Researcher: The target is a glutamine ABC transporter from Pasteurellaceae, or possibly one domain of it.

Target sequence: MNEQTYAMQLMKDCIPIFTVLADENRHLILKLLLDRGAMNVNQITEQLHLSRPAVSHHLKIMLQANAVSVEQIGKERFYRLAMKEEIEKIGKLVELMRQYCPSQSA

Starting minibinder: QSPFDQYENYQEFFIAFLREEGFNLSPEAVKEFKEEYKKVAKEQIKKFEENPDGSIDEELMIDILFLVAYPIVAKKFKARNQ

Predicted complex (target, then binder):
């Protein structure tokens, strides 16, 4: 397998999580979940200066990118961090990028 | 020394990545992407340096910020070139 092709595929796989990380409001949501554990939409909304629909929209994006998981407990949905596989992919991509920098060689 | 000494490698990788995704990049488009990427990457790194979160692996975080700058720049670039 060509290492450049592997790096390109890995970058493609990471684009959703990078998109999550590129937004300041999603940073705030990630920090809340890190600090407090699982939270439902109302609990998250109470801690932010966003509307409930905006929070729900952010959580949908984060869920689709595997940044969070959701569990239904009774009638409520609770979101929690779920980034372990994504962080591992990011680590591999950084390692490849550090090795295959084509410019500025000594 | 400057974290920006490495951003050229990220720029070249992202240009190649855009070509693999099917974008036909003129020399002008490449120049525009590189200039916008440099701007966004500098802003992201400056914000991190002003508000450190206590991470002890600063070099890894800088690399992550370079990677995160790509979707920010690509979104604006694609919107302009439609």
């Amino acid at each position: 397998m060509n290492e450049q092709t592997y790096a390109m595929q890995l970058m493609k796989d990471c684009i959703p999580i990078f998109t999550v990380l590129a937004d300041e409001n999603r940073h705030l949501i990630l920090k809340l979940l890190l600090d407090r554990g699982a939270m439902n939409v109302n609990q998250i909304t109470e801690q932010l200066h966003l509307s409930r629909p905006a929070v729900s929209h952010h959580l949908k994006i984060m869920l689709q990118a595997n940044a969070v998981s959701v569990e239904q407990i009774g009638k409520e949905r609770f979101y929690r961090l779920a980034m372990k596989e994504e962080i591992e992919k990011i680590g591999k991509l950084v390692e490849l990028m550090r090795q295959y920098c084509p410019s500025q060689s000594a | 020394q400057s974290p920006f000494d490495q951003y050229e490698n990220y720029q070249e990788f992202f240009i190649a990545f855009l070509r693999e995704e099917g974008f036909n990049l003129s020399p002008e488009a490449v120049k525009e992407f590189k200039e916008e990427y440099k701007k966004v990457a500098k802003e992201q790194i400056k914000k991190f340096e002003e508000n450190p979160d206590g991470s002890i692996d600063e070099e890894l975080m800088i690399d992550i910020l370079f990677l995160v700058a790509y979707p920010i720049v690509a979104k604006k670039f694609k919107a302009r070139n439609q």

Modeller: All structures and binding effects here are model predictions, so experiments might show something different.

Researcher: The binder's Q1 sits in a loop and makes no lasting contact with the target. True or false: Q1M is predicted to make it a weaker binder.

Modeller: True, predicted binding weakens, so the starting design remains the current lead. M1 makes no lasting contact either. The binder's F13 picks up the target's L93, but the contacts don't explain the loss.

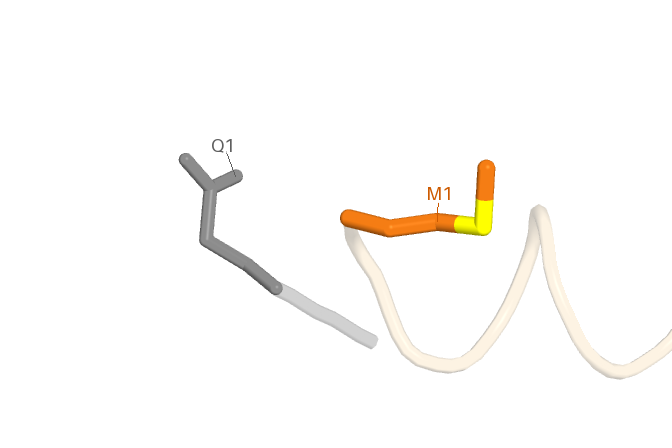
Q1M, with the old binder laid onto the new pose, the old side chain gray and the new one orange; target residues, blue in these close-ups, are too distant to appear. Dashes in these pictures mark polar contacts in a single prediction; the description keeps to bonds found in a majority of the models.

Researcher: The binder's loop residue D53 has no regular partner, while L67 in helix 3 rests against the target's F18 and L93. How does D53L+L67G change binding?

Modeller: It boosts predicted binding, and this mutant becomes the current lead. L53 meets the target's M83, while G67 only grazes F18. The binder's F13 gains the target's L93 and its I56 gains I87, though its F17 loses I15. Replacing a charge with leucine may extend the hydrophobic interface, and glycine may let neighbours settle closer, but I can't separate the two swaps.

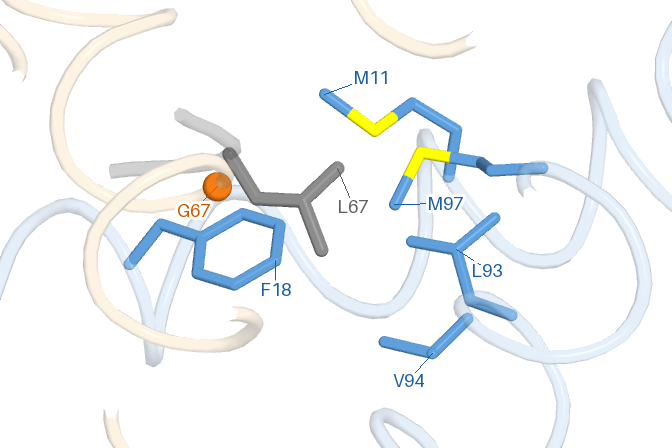
L67G with the target's M11, F18, L93, V94 and M97.

Researcher: The binder's F17 in helix 1 lies against the target's M8, M11 and K12, and its P71 in helix 3 against F18. Is F17Y+P71V predicted to strengthen or weaken binding?

Modeller: Predicted to strengthen it, so both swaps join the current lead. Y17 keeps the same partners, and V71 touches the target's T19 as well as F18. The binder's N51 backbone gains a hydrogen bond to the target's H27 and its I64 reaches F18, while its E59 loses a salt bridge to R98. Valine restores the backbone NH that proline lacks and may suit the helix better, though tyrosine could also contribute.

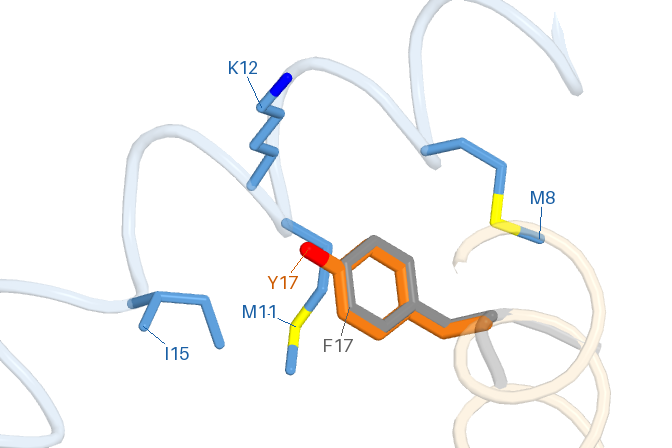
F17Y with the target's M8, M11, K12 and I15.

Researcher: The binder's loop residue I56 brushes the target's M83 and I87, and L60 in helix 3 brushes I87 and G91. Classify the effect of I56L+L60F on affinity: enhancing, neutral or detrimental?

Modeller: Neutral in the prediction, so the current lead stands. L56 sits against the target's I87, and F60 covers I87, I90 and G91. However, the binder's N51 loses its bond to H27 and its I64 loses F18. The added packing may simply be offset by those losses.

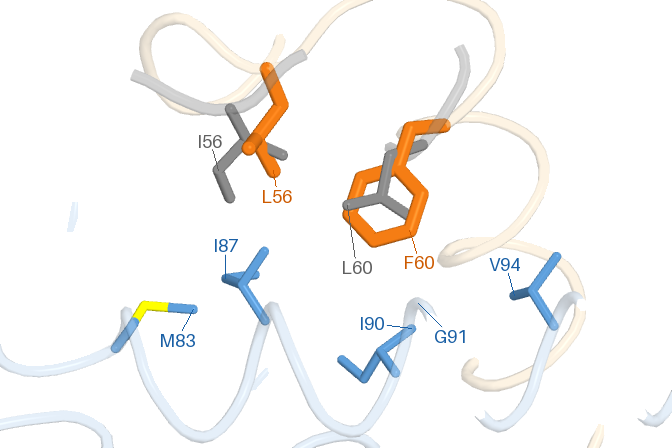
L60F and I56L with the target's M83, I87, I90, G91 and V94.

Researcher: The binder's F14 in helix 1 contacts the target's M11 and M97, and its loop residue P52 just reaches K31. Choose one label for F14L+P52Q: beneficial, detrimental or neutral.

Modeller: Neutral, as modelled, and neither swap is kept. L14 retains both methionines, suggesting that a nonaromatic hydrophobic side chain can serve here. Q52 lies along the target's K31 and hydrogen bonds to it, while the binder's I64 loses F18. A hydrogen bond to lysine may add little where water can supply one too.

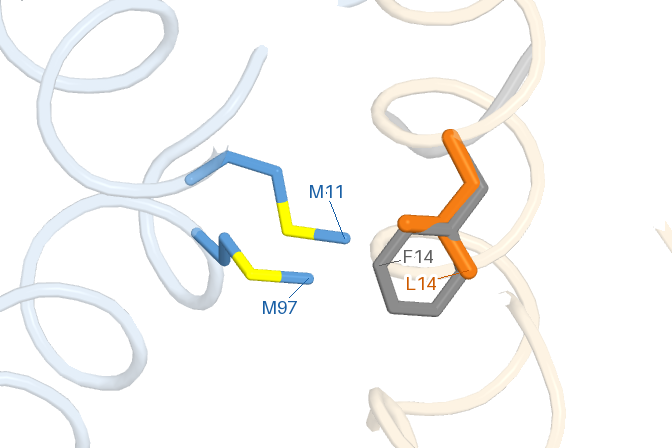
F14L with the target's M11 and M97.

Researcher: In the binder's helix 1, N9 hydrogen bonds to the backbone of the target's R98, and E20 leans on M8. True or false: N9A+E20R weakens predicted binding.

Modeller: False; predicted binding barely shifts, and the current lead stays. A9 only skims the target's M97, R98 and Y100, R20 still leans on M8, and the binder's V71 loses T19. Tolerating the charge reversal suggests that position 20 meets the methionine through its carbon chain.

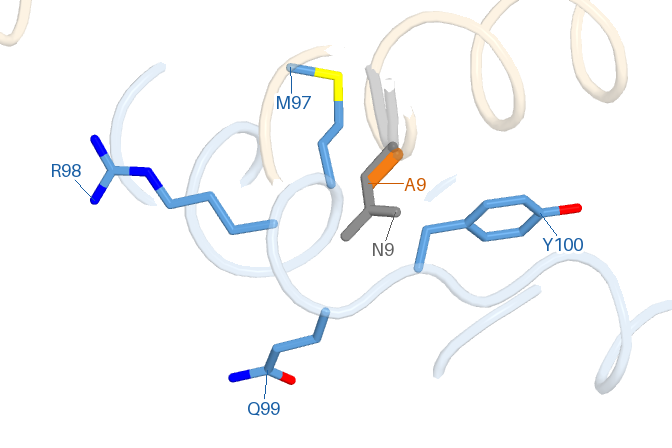
N9A with the target's M97, R98, Q99 and Y100.

Researcher: Take the binder's E20 again, against the target's M8. Briefly, what does E20N do to binding?

Modeller: It leaves predicted binding about as it is, and isn't adopted. N20 still touches M8, although the binder's N51 loses its bond to the target's H27 and its L53 loses K31. Negative, positive and uncharged side chains all seem acceptable at position 20.

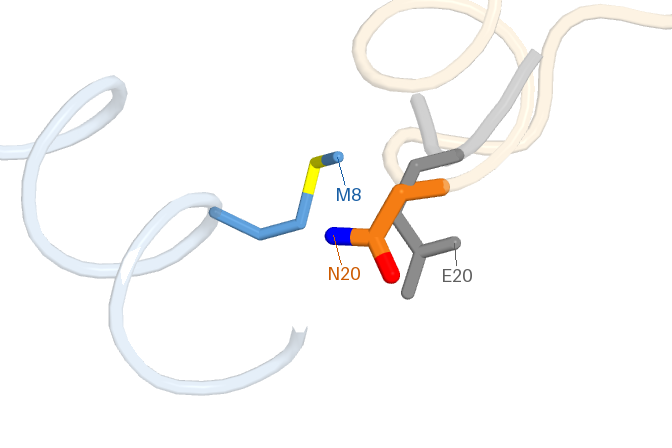
E20N with the target's M8.

Researcher: The binder's K47 in helix 2 forms a salt bridge with the target's E24. Is K47R predicted to strengthen or weaken binding?

Modeller: Predicted to strengthen it, making this mutant the current lead. R47 lies against the target's E24 and hydrogen bonds to H27 and the backbone of L21. Nearby, the binder's F48 gains the target's L21, its P52 backbone bonds to K31, and its I56 settles on I87. Both side chains are positive, so the advantage probably comes from arginine's broad guanidinium group, which can donate hydrogen bonds in several directions.

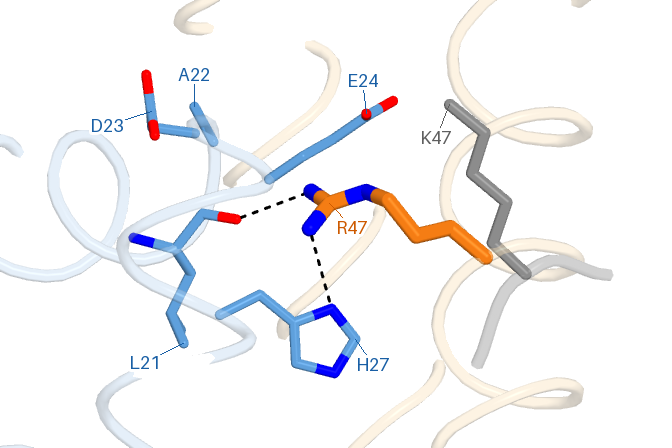
K47R with the target's L21, A22, D23, E24 and H27.

Researcher: Next to it in helix 2, the binder's F48 presses on the target's L21 and H27. Is the effect of F48A on affinity enhancing, neutral or detrimental?

Modeller: Detrimental, by prediction, so F48 stays. A48 no longer reaches the target. The binder's L53 moves onto the target's L21, but its R47 loses packing with E24, and the backbone bonds from N51 to H27 and P52 to K31 disappear. The ring probably both fills space and holds the following loop in position.

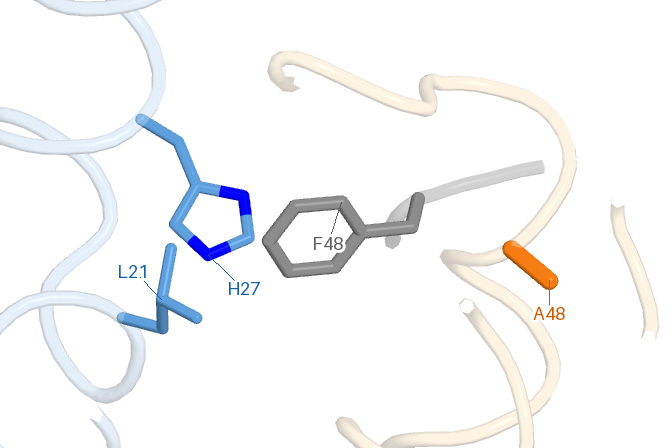
F48A with the target's L21 and H27.

Researcher: The binder's Y10 in helix 1 lies against the target's M97 and R98 and hydrogen bonds to R98, while its F48 rests on L21 and H27. Which label fits Y10F+F48A: beneficial, detrimental or neutral?

Modeller: Strongly detrimental in the prediction, and the current lead is unchanged. The binder shifts on the target, neither F10 nor A48 holds a contact, and its R47 loses the target's L21 and E24. The predicted drop exceeds that of F48A alone, suggesting that the tyrosine hydroxyl helps anchor helix 1, at least once F48 is gone. There is no Y10F mutant on its own to confirm that.

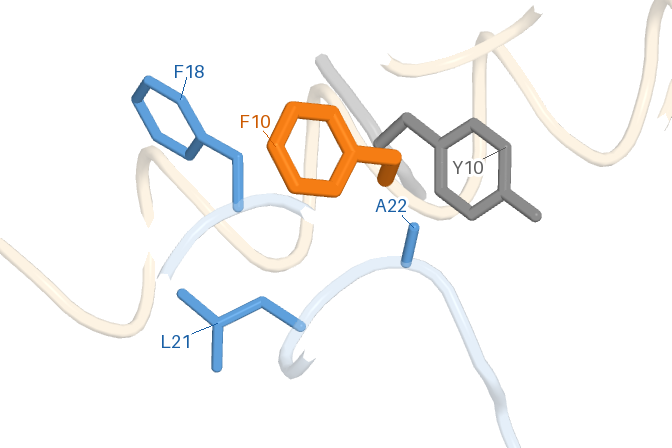
Y10F, with the old binder laid onto the new pose, and the target's F18, L21 and A22.

Researcher: The binder's Q6 in helix 1 makes only glancing contact with the target's R98. True or false: Q6R gives a weaker predicted binder.

Modeller: False; predicted binding hardly moves, and the swap is left out. R6 puts a positive charge near the target's R98, but these flexible side chains may have enough room and water around them to soften the repulsion.

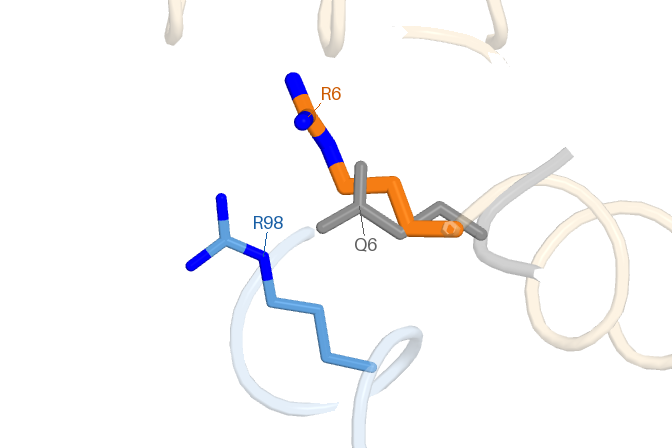
Q6R with the target's R98.

Researcher: The binder's E12 in helix 1 touches the target's Y100 and P102. Its loop residue N51 touches K31 and bonds to H27 through the backbone. In short, how does E12I+N51Q change binding?

Modeller: Predicted binding stays much the same, as does the current lead. I12 keeps both partners, with no evident reward for being more hydrophobic. Q51 loses the target's K31 but keeps the H27 bond, plausibly because a backbone bond doesn't need a particular side chain.

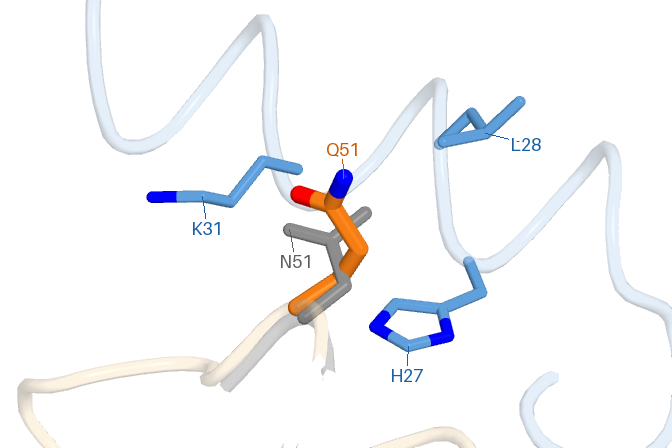
N51Q with the target's H27, L28 and K31.

Researcher: The binder's F13 in helix 1 nestles among the target's A7, M8, M11, L93, M97 and Y100, and its I64 in helix 3 meets F18 and I90. Is F13M+I64M predicted to strengthen or weaken binding?

Modeller: Predicted to weaken it, so neither swap is kept. M13 holds only the target's M97 and Y100, whereas M64 keeps its partners and adds L21. The binder's N9 and Y10 also lose their hydrogen bonds to R98. I suspect methionine fills the pocket less well than the broad ring does, although I64M may share the blame.

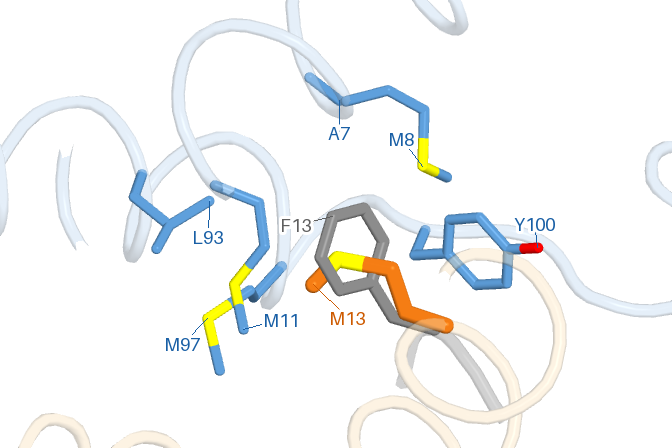
F13M with the target's A7, M8, M11, L93, M97 and Y100.

Researcher: Back to the binder's F48, on the target's L21 and H27. How would you classify F48D for affinity: enhancing, neutral or detrimental?

Modeller: Severely detrimental, as modelled, so the current lead keeps F48. D48 finds no stable partner and the binder changes pose, losing its bonds from Y10 to the target's R98, N51 to H27 and P52 to K31. Like alanine, aspartate removes the ring. It also brings a charge to a leucine surface near the target's acidic E24, which may explain why it fares worse.

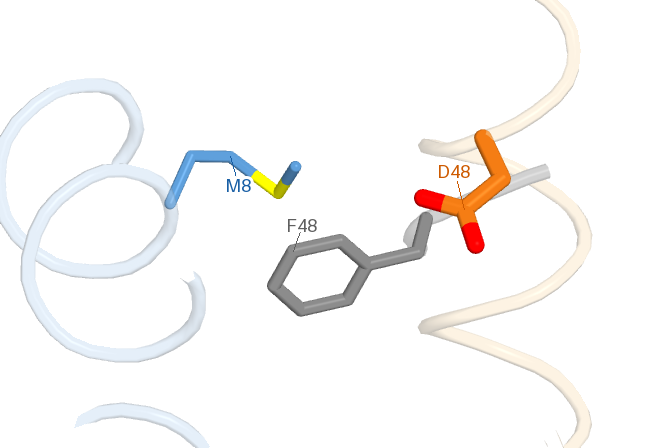
F48D, with the old binder laid onto the new pose, and the target's M8.

Researcher: The binder's E20 in helix 1 leans on the target's M8, and L60 in helix 3 lightly touches I87 and G91. Pick a label for E20P+L60A: beneficial, detrimental or neutral.

Modeller: Detrimental, according to the prediction, and both swaps are dropped. Neither new residue holds on to the target. The binder's I64 loses the target's F18, though its A16 gains Y100. Proline may disturb helix 1 in a way that arginine and asparagine don't, and alanine may leave a gap at position 60. Either could account for the loss.

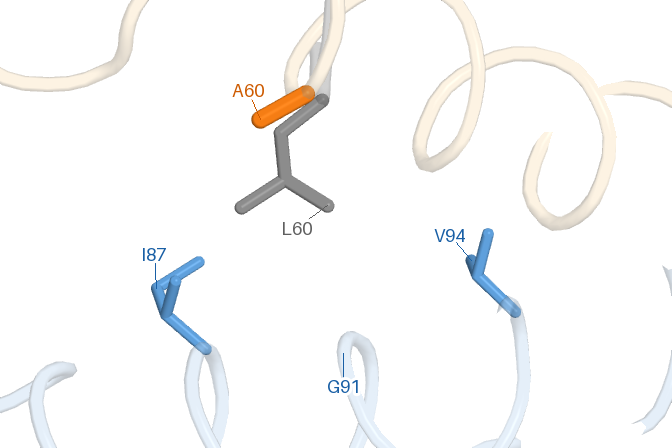
L60A with the target's I87, G91 and V94.

Researcher: The binder's N9 in helix 1 hydrogen bonds to the backbone of the target's R98. True or false: N9A alone weakens predicted binding.

Modeller: False; predicted binding is about the same, and the current lead holds. A9 merely brushes the target's M97 and Y100. As with N9A+E20R, the hydrogen bond looks dispensable, perhaps because alanine's liking for helices compensates.

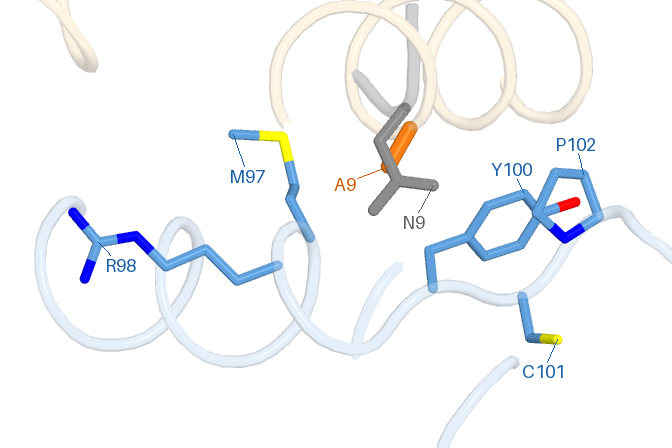
N9A with the target's M97, R98, Y100, C101 and P102.

Researcher: Which design comes out best overall?

Modeller: The one carrying F17Y+K47R+D53L+L67G+P71V. Its predicted binding is far better than the starting design's, and its interface is modelled with confidence.

Final sequence: QSPFDQYENYQEFFIAYLREEGFNLSPEAVKEFKEEYKKVAKEQIKRFEENPLGSIDEELMIDILFGVAYVIVAKKFKARNQ

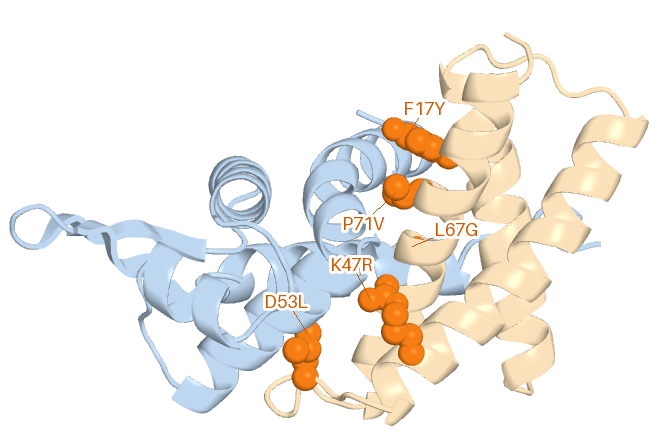
The whole final complex, with the target pale blue, the binder pale orange and the side chains that differ from the start as orange spheres.

Researcher: What does this target want from a binder?

Modeller: The predictions favor a broad hydrophobic face held by a few polar anchors. The clearest evidence is in the binder's helix 2: arginine at 47 to bond with the target's H27 and L21 backbone, and a large nonpolar ring at 48 over L21 and H27.

In the binder's helix 1, they favor phenylalanine at 13 between the target's M8, M11 and M97, a hydrophobic residue at 14, and tyrosine at 10 for R98, though that evidence comes from paired swaps. In helix 3, the binder's I64, V68 and V71 cover the target's F18, and D63 pairs with R98. Leucine at 53 with glycine at 67, and tyrosine at 17 with valine at 71, are supported only as pairs.

Binder positions 6, 9, 12 and 20 tolerate some variety, and extra contacts at 52, 56 and 60 bring no predicted gain. The predictions argue against methionine at 1, F13M+I64M, proline at 20 combined with alanine at 60, and above all a small or acidic side chain at 48, especially aspartate, or alanine together with loss of the Y10 hydroxyl.